Engineer: One tryptophan stands out on this target, on a strand and ringed by arginines, histidines and a few greasy loop residues. The target is a luciferase domain-containing protein from Actinomycetota, and the binder is an 85-residue minibinder. These are the starting sequences.

Target: MPEKTATANAVITAEVASWPGVEVAPHRFGGVAFMVGRRELGHLHGDRLADLPLTRALRDELLDAGRVEAHHVLPDSGWASRRIRTEDDVRDVIELLRLQYDRAMARRAS
Starting binder: GESPFSEAAVKAKRERKKAKYEKKFEVNPELVPAVVEIMRKRFGIDVSSEEDLIAAMVKVGEEEGDDALMENVIAEGLEDMIMSQ

Computed backbone of the complex, before any changes:
């Protein structure tokens, strides 16, 4: 039910929470995390930043493609970040979370 | 995966991960309570010693089939430690 004044967090959460098996959990500092079982797909810090826990190989691939940036606190890790400034960023974050969702589903099927 | 060589390789990998985690906690002892909290909140696992924590971390990584999972949990714990200063 987002309207024209919906926040980035609200838009992303509404979409991702609609995916079968996704649970929305509190994240530290008032954020939200998207979970499939015990796997975290990613989490949001307000309306401005998404963090995703990737393998280092996938993180490097997405960095090279310009889809994510190195995590600002944990640059030497599998964590990566996407800043959210525009509606295009909102769409891109949803696509990154979908990538994580598809990977989580594939792992559960194996 | 379940061949005799796979079993020896699994055991060797398990010991390497144990040593890796032991070293990280030796360098940053304050990391232990941060990771214990994540294990409790996310995985429903309560542990009371570093040895039990490490065993649980190895077990969860094996169950999920994902080496990056626990590495990212450690990094999250480090972030928590840094932000609490």
């Amino acid at each position: 039910m987002p309207e024209k004044t919906a926040t980035a967090n609200a838009v992303i959460t509404a979409e991702v929470a609609s995916w079968p098996g996704v649970e929305v959990a509190p994240h530290r500092f008032g954020g939200v995390a998207f979970m499939v079982g015990r796997r975290e797909l990613g989490h949001l810090h307000g309306d401005r930043l998404a963090d995703l826990p990737l393998t280092r190989a996938l993180r490097d691939e997405l960095l090279d493609a310009g889809r994510v940036e190195a995590h600002h606190v944990l640059p030497d890790s599998g964590w990566a970040s996407r800043r959210i400034r525009t509606e295009d960023d909102v769409r891109d974050v949803i696509e990154l979370l979908r990538l994580q969702y598809d990977r989580a589903m594939a792992r559960r099927a194996s | 995966g379940e061949s005799p060589f796979s079993e020896a390789a699994v055991k060797a990998k398990r010991e390497r991960k144990k040593a890796k985690y032991e070293k990280k906690f030796e360098v940053n002892p304050e990391l232990v309570p941060a990771v214990v909290e994540i294990m409790r909140k996310r995985f429903g696992i309560d542990v009371s010693s570093e040895e039990d924590l490490i065993a649980a971390m190895v077990k969860v990584g094996e169950e999920e089939g994902d080496d990056a999972l626990m590495e990212n949990v450690i990094a999250e714990g480090l972030e928590d430690m840094i932000m609490s200063q």

What holds the two together?

Analyst: In the model, the binder's Asn72 and Glu76 pack on that tryptophan, the target's Trp79. Binder acids Glu63, Glu64 and Asp66 face the target's Arg38, Arg39 and Arg107, while Arg42 pairs with the target's Glu40. Every structure and every change in binding discussed here is a computer model's prediction, not an observation.

Engineer: The starting design is the baseline, then. Binder Glu76 packs on the target's Trp79 but sits near Glu40, a like charge. True or false: Glu76→Asp would boost the binder's affinity for the target.

Analyst: False; predicted affinity stays about level, and the baseline stands. Asp76 gains a backbone hydrogen bond to the target's Arg28 but loses the packing on Trp79. It is still an acid near Glu40, so the replacement probably trades one modest contact for another.

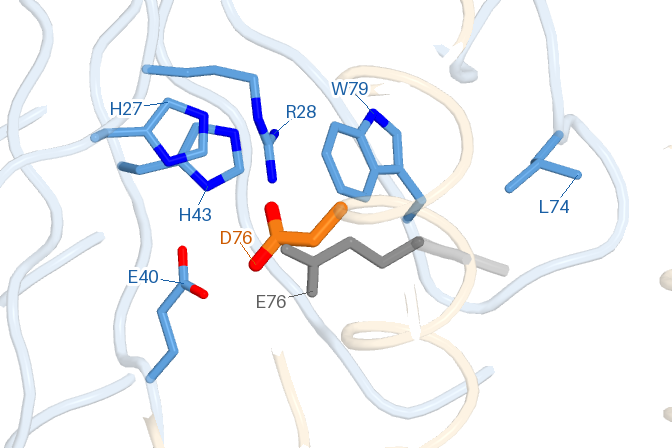
Glu76→Asp, with the old side chain in gray, the new one in orange and target residues His27, Arg28, Glu40, His43, Leu74 and Trp79 in blue. Only one of the repeated predictions is pictured each time, with dashes for its possible hydrogen bonds; the text goes by what most predictions agree on, which may be fewer bonds.

Engineer: The next mutant changes two neighbors on helix 2. Arg42 packs on the target's Met35 and forms a salt bridge with Glu40; Phe43 packs on Arg38. Does Arg42→Tyr with Phe43→Asn leave binding unchanged?

Analyst: No, predicted binding goes down, so the baseline stays. The model no longer places the binder with confidence, so there are no new contacts to read. Tyr42 can't supply the positive charge that paired with Glu40, which may contribute, but the two replacements can't be separated.

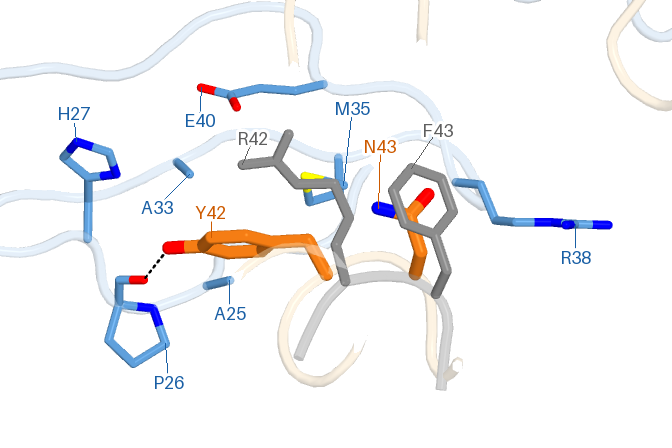
Arg42→Tyr and Phe43→Asn, near target residues Ala25, Pro26, His27, Ala33, Met35, Arg38 and Glu40.

Engineer: Now two acids. Glu64 forms salt bridges with the target's Arg38 and Arg39, plus a backbone hydrogen bond to Arg39. Asp80 forms a salt bridge with Arg28. What's the likely effect of Glu64→Gly with Asp80→Arg?

Analyst: Likely a large loss in binding, by the prediction, and the baseline is kept. No dependable pose remains. Both replacements remove a negative charge facing arginine, and Arg80 adds a positive one, so repulsion is a plausible cause.

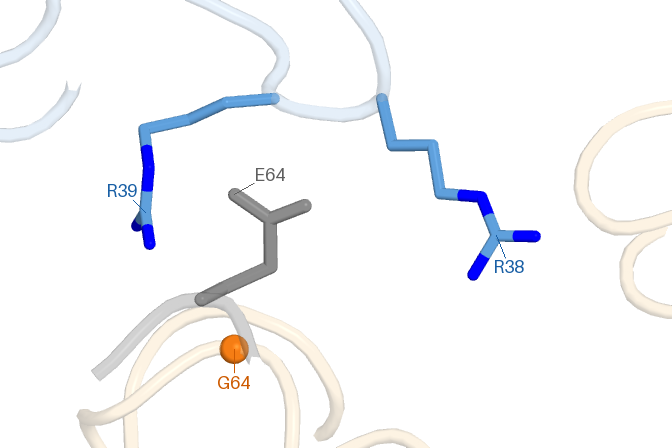
Glu64→Gly, near target residues Arg38 and Arg39.

Engineer: Here Asp80, with its salt bridge to the target's Arg28, becomes an aromatic, and Leu69, which has no steady contact with the target, changes too. What does Leu69→Met with Asp80→Phe do to the strength of the complex?

Analyst: It strengthens it, the model predicts, and this mutant becomes the baseline. Met69 packs on the target's Arg39. Phe80 makes only slight contact with Arg28, while Ile82 now packs on Val73 and Met83 lets go of Phe29. Added nonpolar surface may help, though the pair can't be split.

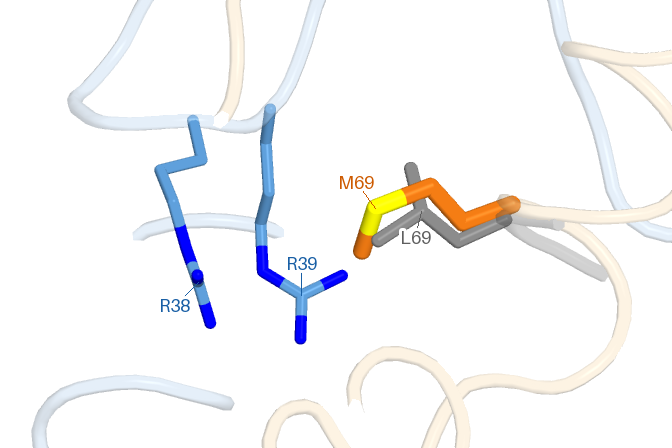
Leu69→Met, near target residues Arg38 and Arg39.

Engineer: In this baseline, Glu76 packs on the target's Trp79 and bridges to Arg28, still close to Glu40. Glu79 hydrogen-bonds to His71 and packs on it and Leu74, but lies near Asp51, another like charge. How would Glu76→Gln with Glu79→Tyr change the binder's engagement with the target?

Analyst: It strengthens the predicted engagement, and the pair is carried forward. Gln76 hydrogen-bonds to Glu40 and keeps Trp79. Tyr79 packs on Phe29, His45, His71, Val73 and Leu74, and Phe80 now packs on His27 and Arg28. A likely reason is that two like-charge clashes give way to neutral side chains, one of them broad and aromatic.

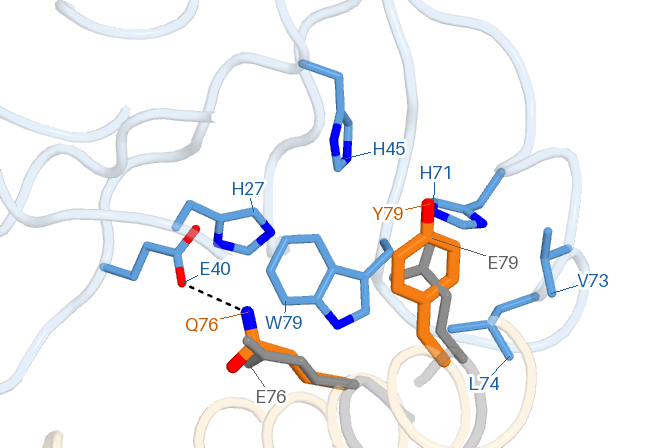
Glu79→Tyr and Glu76→Gln, near target residues His27, Glu40, His45, His71, Val73, Leu74 and Trp79.

Engineer: Asn72 packs on the target's Pro53, Gly78 and Trp79. Its side chain hydrogen-bonds to the backbone of Leu54 and Gly78, and its backbone bonds to Trp79. Glu64 still bridges Arg38 and Arg39. True or false: Glu64→Tyr with Asn72→Phe would boost the binder's affinity for the target.

Analyst: False; predicted affinity drops sharply, and the baseline holds. The model finds no reliable placement. Tyr64 has no negative charge for the arginines and Phe72 can't make the side-chain hydrogen bonds, so either loss could matter.

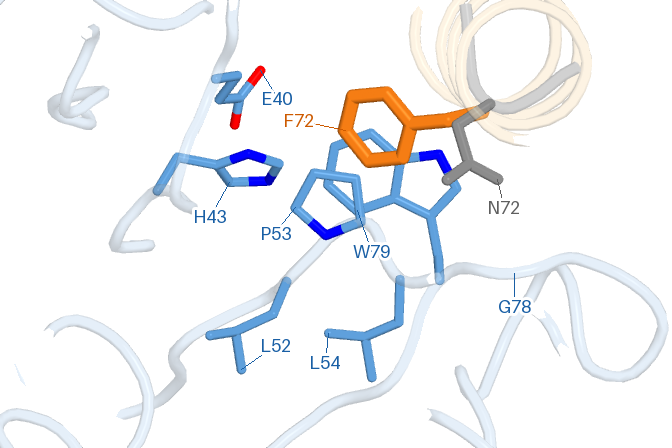
Asn72→Phe, laid onto the earlier design's pose, near target residues Glu40, His43, Leu52, Pro53, Leu54, Gly78 and Trp79.

Engineer: Asn72 again, with those same contacts, alongside Phe80, which packs on the target's His27, Arg28 and Phe29. Does Asn72→Leu with Phe80→Trp leave binding unchanged?

Analyst: No, predicted binding goes down, and by a large margin. The baseline remains, and the mutant's pose can't be trusted. Leu72, like Phe72, lacks the polar group that reached the loop's backbone. That may be the cause, but Trp80 came along with it.

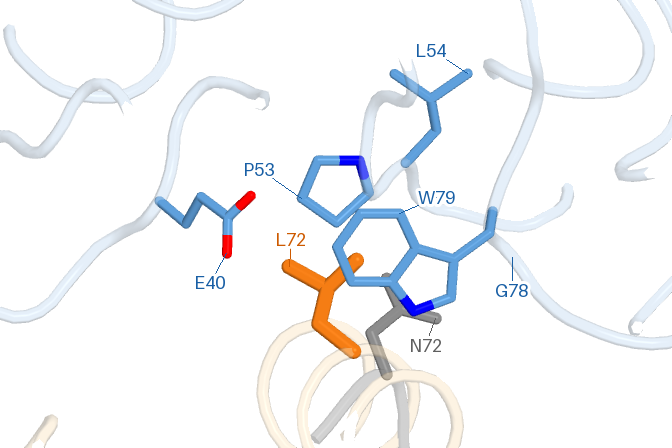
Asn72→Leu, laid onto the earlier design's pose, near target residues Glu40, Pro53, Leu54, Gly78 and Trp79.

Engineer: Arg42 now packs on the target's Met35, bridges to Glu40 and hydrogen-bonds to the backbone of Arg38. Leu78 packs on Leu74. What's the likely effect of Arg42→Glu with Leu78→Asp?

Analyst: Likely a large loss in binding, as predicted, with the baseline unchanged. Again no firm pose emerges. Glu42 would put a negative charge near Glu40, and Asp78 a charge beside a greasy leucine; both look unfavorable, and their shares are unknown.

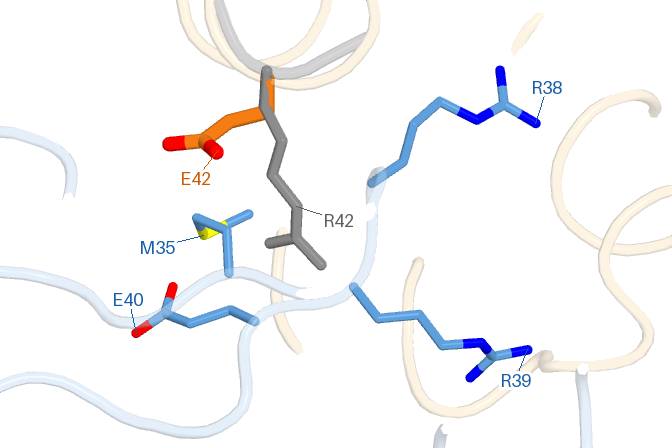
Arg42→Glu, laid onto the earlier design's pose, near target residues Met35, Arg38, Arg39 and Glu40.

Engineer: Glu37 makes only faint contact with the target's Arg28, and Met83 packs on Phe29. What does Glu37→Ile with Met83→Phe do to the strength of the complex?

Analyst: It weakens it greatly, the model predicts, so the baseline stays. Ile37 finds no steady contact. Phe83 packs on Val73 instead of Phe29, and Glu64 packs on Arg38. Meanwhile Gln76 loses its hydrogen bond to Glu40, and Tyr79 loses Phe29 and His45. The larger ring at 83 may crowd its neighbors, but that is only an inference.

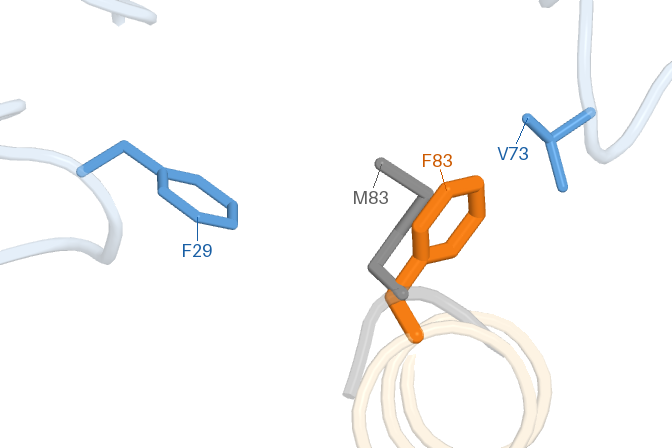
Met83→Phe, near target residues Phe29 and Val73.

Engineer: Gln76 hydrogen-bonds to the target's Glu40 and packs on Trp79, while Arg42 keeps its bridge to Glu40, its packing on Met35 and its bond to the backbone of Arg38. How would Arg42→Asn with Gln76→Glu change the binder's engagement with the target?

Analyst: It weakens the predicted engagement, and the baseline is retained. Asn42 only grazes Arg38 and Glu40. Glu76 still packs on Trp79 but is a like charge near Glu40. Lys41 gains a hydrogen bond to the backbone of Pro26, evidently not enough to compensate. Glu40 probably loses two favorable partners at once.

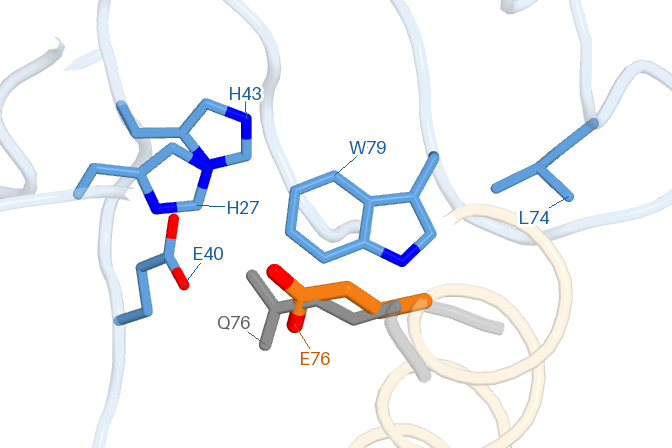
Gln76→Glu, near target residues His27, Glu40, His43, Leu74 and Trp79.

Engineer: A single replacement on helix 4: Ala75 lightly touches the target's Leu74, Ser77 and Trp79. True or false: Ala75→Asp would boost the binder's affinity for the target.

Analyst: True, predicted affinity goes up, and Asp75 joins the baseline. It packs on Ser77, while Asn72 gives up its contacts with Gly78. A polar side chain plausibly suits a serine, but the contacts alone don't fully explain the gain.

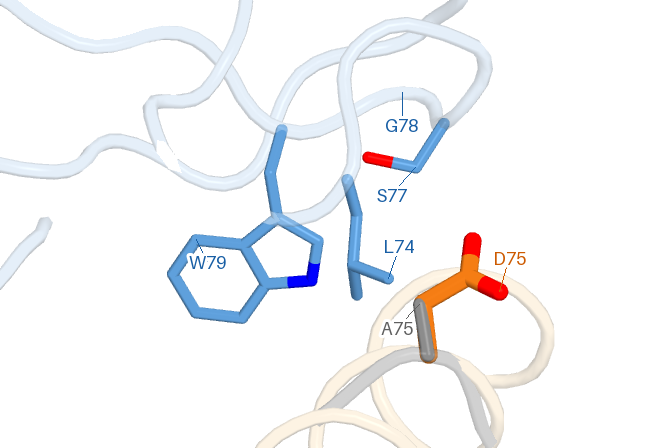
Ala75→Asp, near target residues Leu74, Ser77, Gly78 and Trp79.

Engineer: Phe43 packs on the target's Arg38. Asp66, in a loop, packs on Arg39 and Arg107 and forms salt bridges with both. Does Phe43→Trp with Asp66→Glu leave binding unchanged?

Analyst: No, predicted binding goes down by a wide margin, so the baseline stands. Trp43 still packs on Arg38, and Glu66 still bridges both arginines, but the binder shifts, and Glu63 and Glu64 lose their bridges to Arg38. The longer acid may not fit the same space, though Trp43 could share the blame.

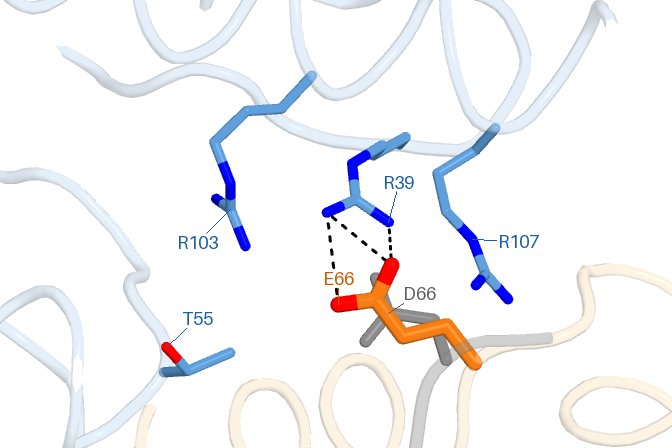
Asp66→Glu, near target residues Arg39, Thr55, Arg103 and Arg107.

Engineer: Neither Ala34 nor Met57 has a steady contact with the target. What's the likely effect of Ala34→Tyr with Met57→Leu?

Analyst: Likely a gain in binding, according to the prediction, and both replacements enter the baseline. Tyr34 just reaches Arg28, and Leu57 touches nothing on the target. Those contacts don't explain the gain.

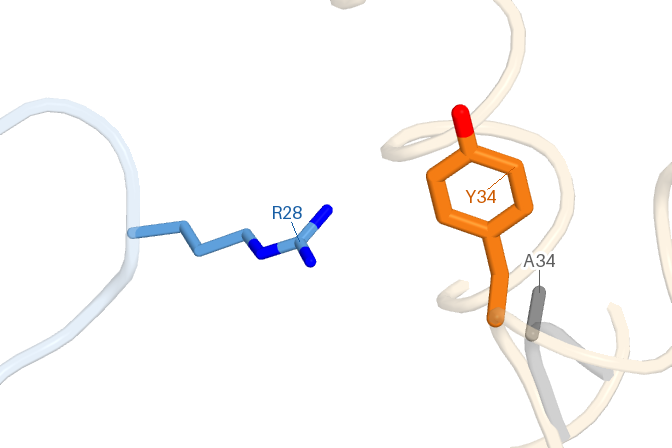
Ala34→Tyr, near target residue Arg28.

Engineer: Asp66 alone this time, with its packing and salt bridges to the target's Arg39 and Arg107. What does Asp66→Asn do to the strength of the complex?

Analyst: It weakens it severely in the prediction, and the baseline keeps Asp66. Asn66 is close to aspartate in size but uncharged, and it makes only slight contact with the two arginines. Losing the negative charge is the likely reason.

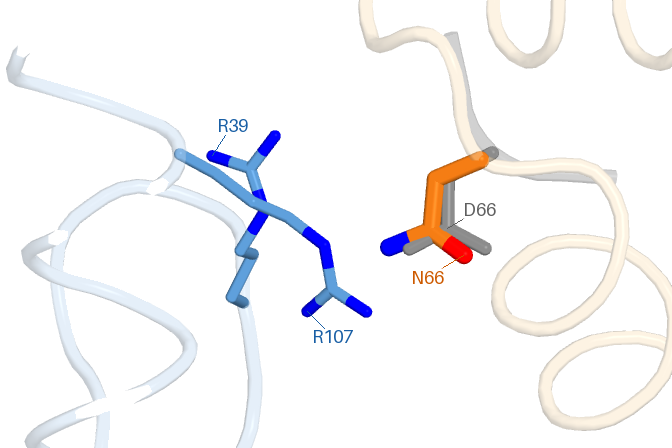
Asp66→Asn, near target residues Arg39 and Arg107.

Engineer: Val60, on helix 3, lightly touches the target's Arg38; Phe80 packs on His27, Arg28 and Phe29. How would Val60→Pro with Phe80→Tyr change the binder's engagement with the target?

Analyst: It weakens the predicted engagement greatly, and the baseline is unchanged. Pro60 has no steady contact, and Tyr80 keeps His27 and Arg28 but not Phe29. Glu63 gains a bridge to Arg39, yet Glu64 loses both of its bridges and Gly65 its backbone bond to Arg107. Proline fits poorly within a helix, which may disturb that stretch.

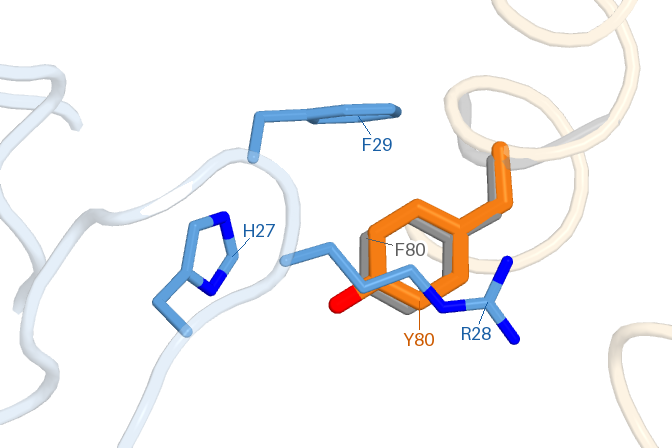
Phe80→Tyr, near target residues His27, Arg28 and Phe29.

Engineer: Asn72 packs on the target's Pro53 and Trp79 and still bonds to the backbone of Leu54. Tyr79 packs on Phe29, His45, His71, His72 and Val73. True or false: Asn72→Tyr with Tyr79→Leu would boost the binder's affinity for the target.

Analyst: False; predicted affinity falls steeply, and the baseline stays. No trustworthy pose results. Tyr72 is much bulkier than asparagine, and Leu79 has no aromatic ring to set against the histidines. Either could be responsible.

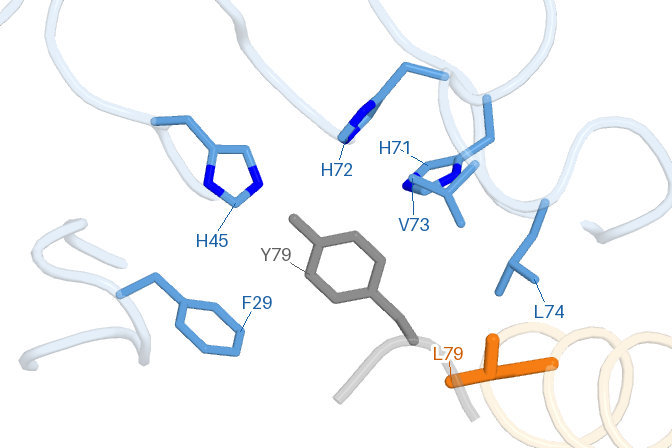
Tyr79→Leu, laid onto the earlier design's pose, near target residues Phe29, His45, His71, His72, Val73 and Leu74.

Engineer: Tyr34 barely meets the target's Arg28, and Phe80 packs on His27, Arg28 and Phe29. Does Tyr34→His with Phe80→Trp leave binding unchanged?

Analyst: Yes, roughly unchanged by the prediction, so the baseline is kept. His34 hydrogen-bonds to Arg28, and Glu37 gains a salt bridge to it. Trp80 packs on Arg28 but no longer on His27 or Phe29. The new polar contacts probably offset the lost packing.

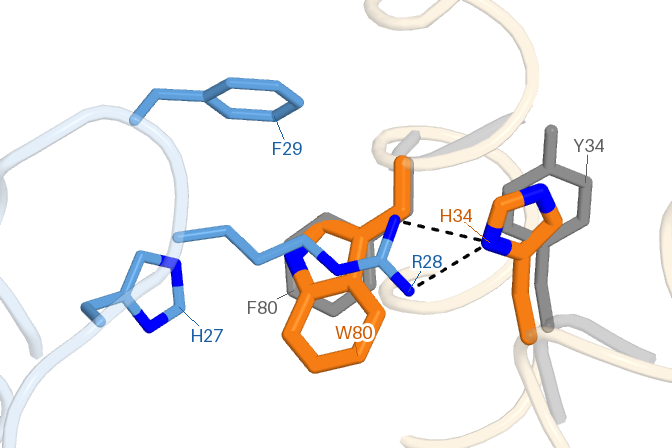
Phe80→Trp and Tyr34→His, near target residues His27, Arg28 and Phe29.

Engineer: Two loop neighbors: Gly65 makes a backbone hydrogen bond to the target's Arg107, and Asp66 packs on and bridges Arg39 and Arg107. What's the likely effect of Gly65→Trp with Asp66→Trp?

Analyst: Likely a large loss in binding, the model predicts, leaving the baseline as it was. The binder has no settled placement. Two bulky rings replace the smallest residue and a key negative charge, so both size and lost charge may count.

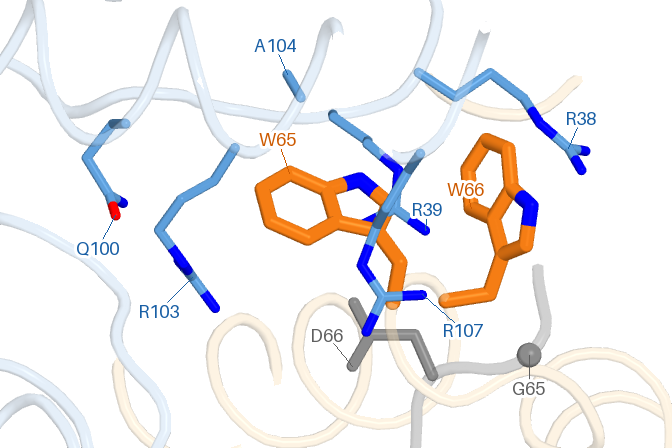
Gly65→Trp and Asp66→Trp, laid onto the earlier design's pose, near target residues Arg38, Arg39, Gln100, Arg103, Ala104 and Arg107.

Engineer: Which design comes out on top overall?

Analyst: The mutant that brought in Tyr34 and Leu57, which also carries Met69, Asp75, Gln76, Tyr79 and Phe80. Its predicted binding is far better than the starting design's, and its modelled interface is confident.

Final binder: GESPFSEAAVKAKRERKKAKYEKKFEVNPELVPYVVEIMRKRFGIDVSSEEDLIAALVKVGEEEGDDAMMENVIDQGLYFMIMSQ

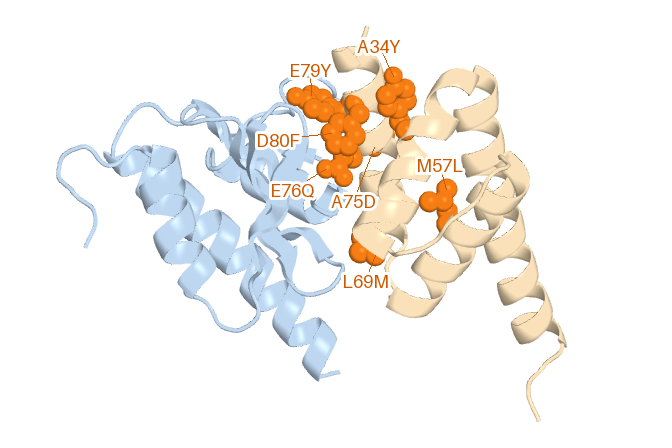
The whole final complex, with the target in pale blue, the binder in pale orange and the side chains that differ from the start as orange spheres.

Engineer: What does this target want from a binder?

Analyst: The predictions favor acids against the arginines. Asp66 is the clearest case: asparagine alone costs a great deal, and glutamate and tryptophan fare badly in company. Glu64 looks similar, though it was only ever changed alongside another residue. Keep Gly65 small, and keep proline out of helix 3.

Against Glu40, they favor a positive charge at 42 and a neutral, polar Gln76; every mutant that replaces Arg42 loses, always with a partner change. Beside Trp79, Asn72 seems to need its small, hydrogen-bonding side chain, since Phe, Leu and Tyr all accompany large losses. Position 75 favors aspartate over alanine, the one gain that belongs to a single replacement.

Toward His27, Phe29, the histidines and Val73, the predictions favor aromatics: Tyr79, and Phe80, where tryptophan also appears tolerable. Leu78 and Met83 are best left nonpolar and unchanged, on evidence from paired replacements only. Avoid acids near Glu40, positive charge near Arg28, and bulk where Asn72 and Gly65 sit.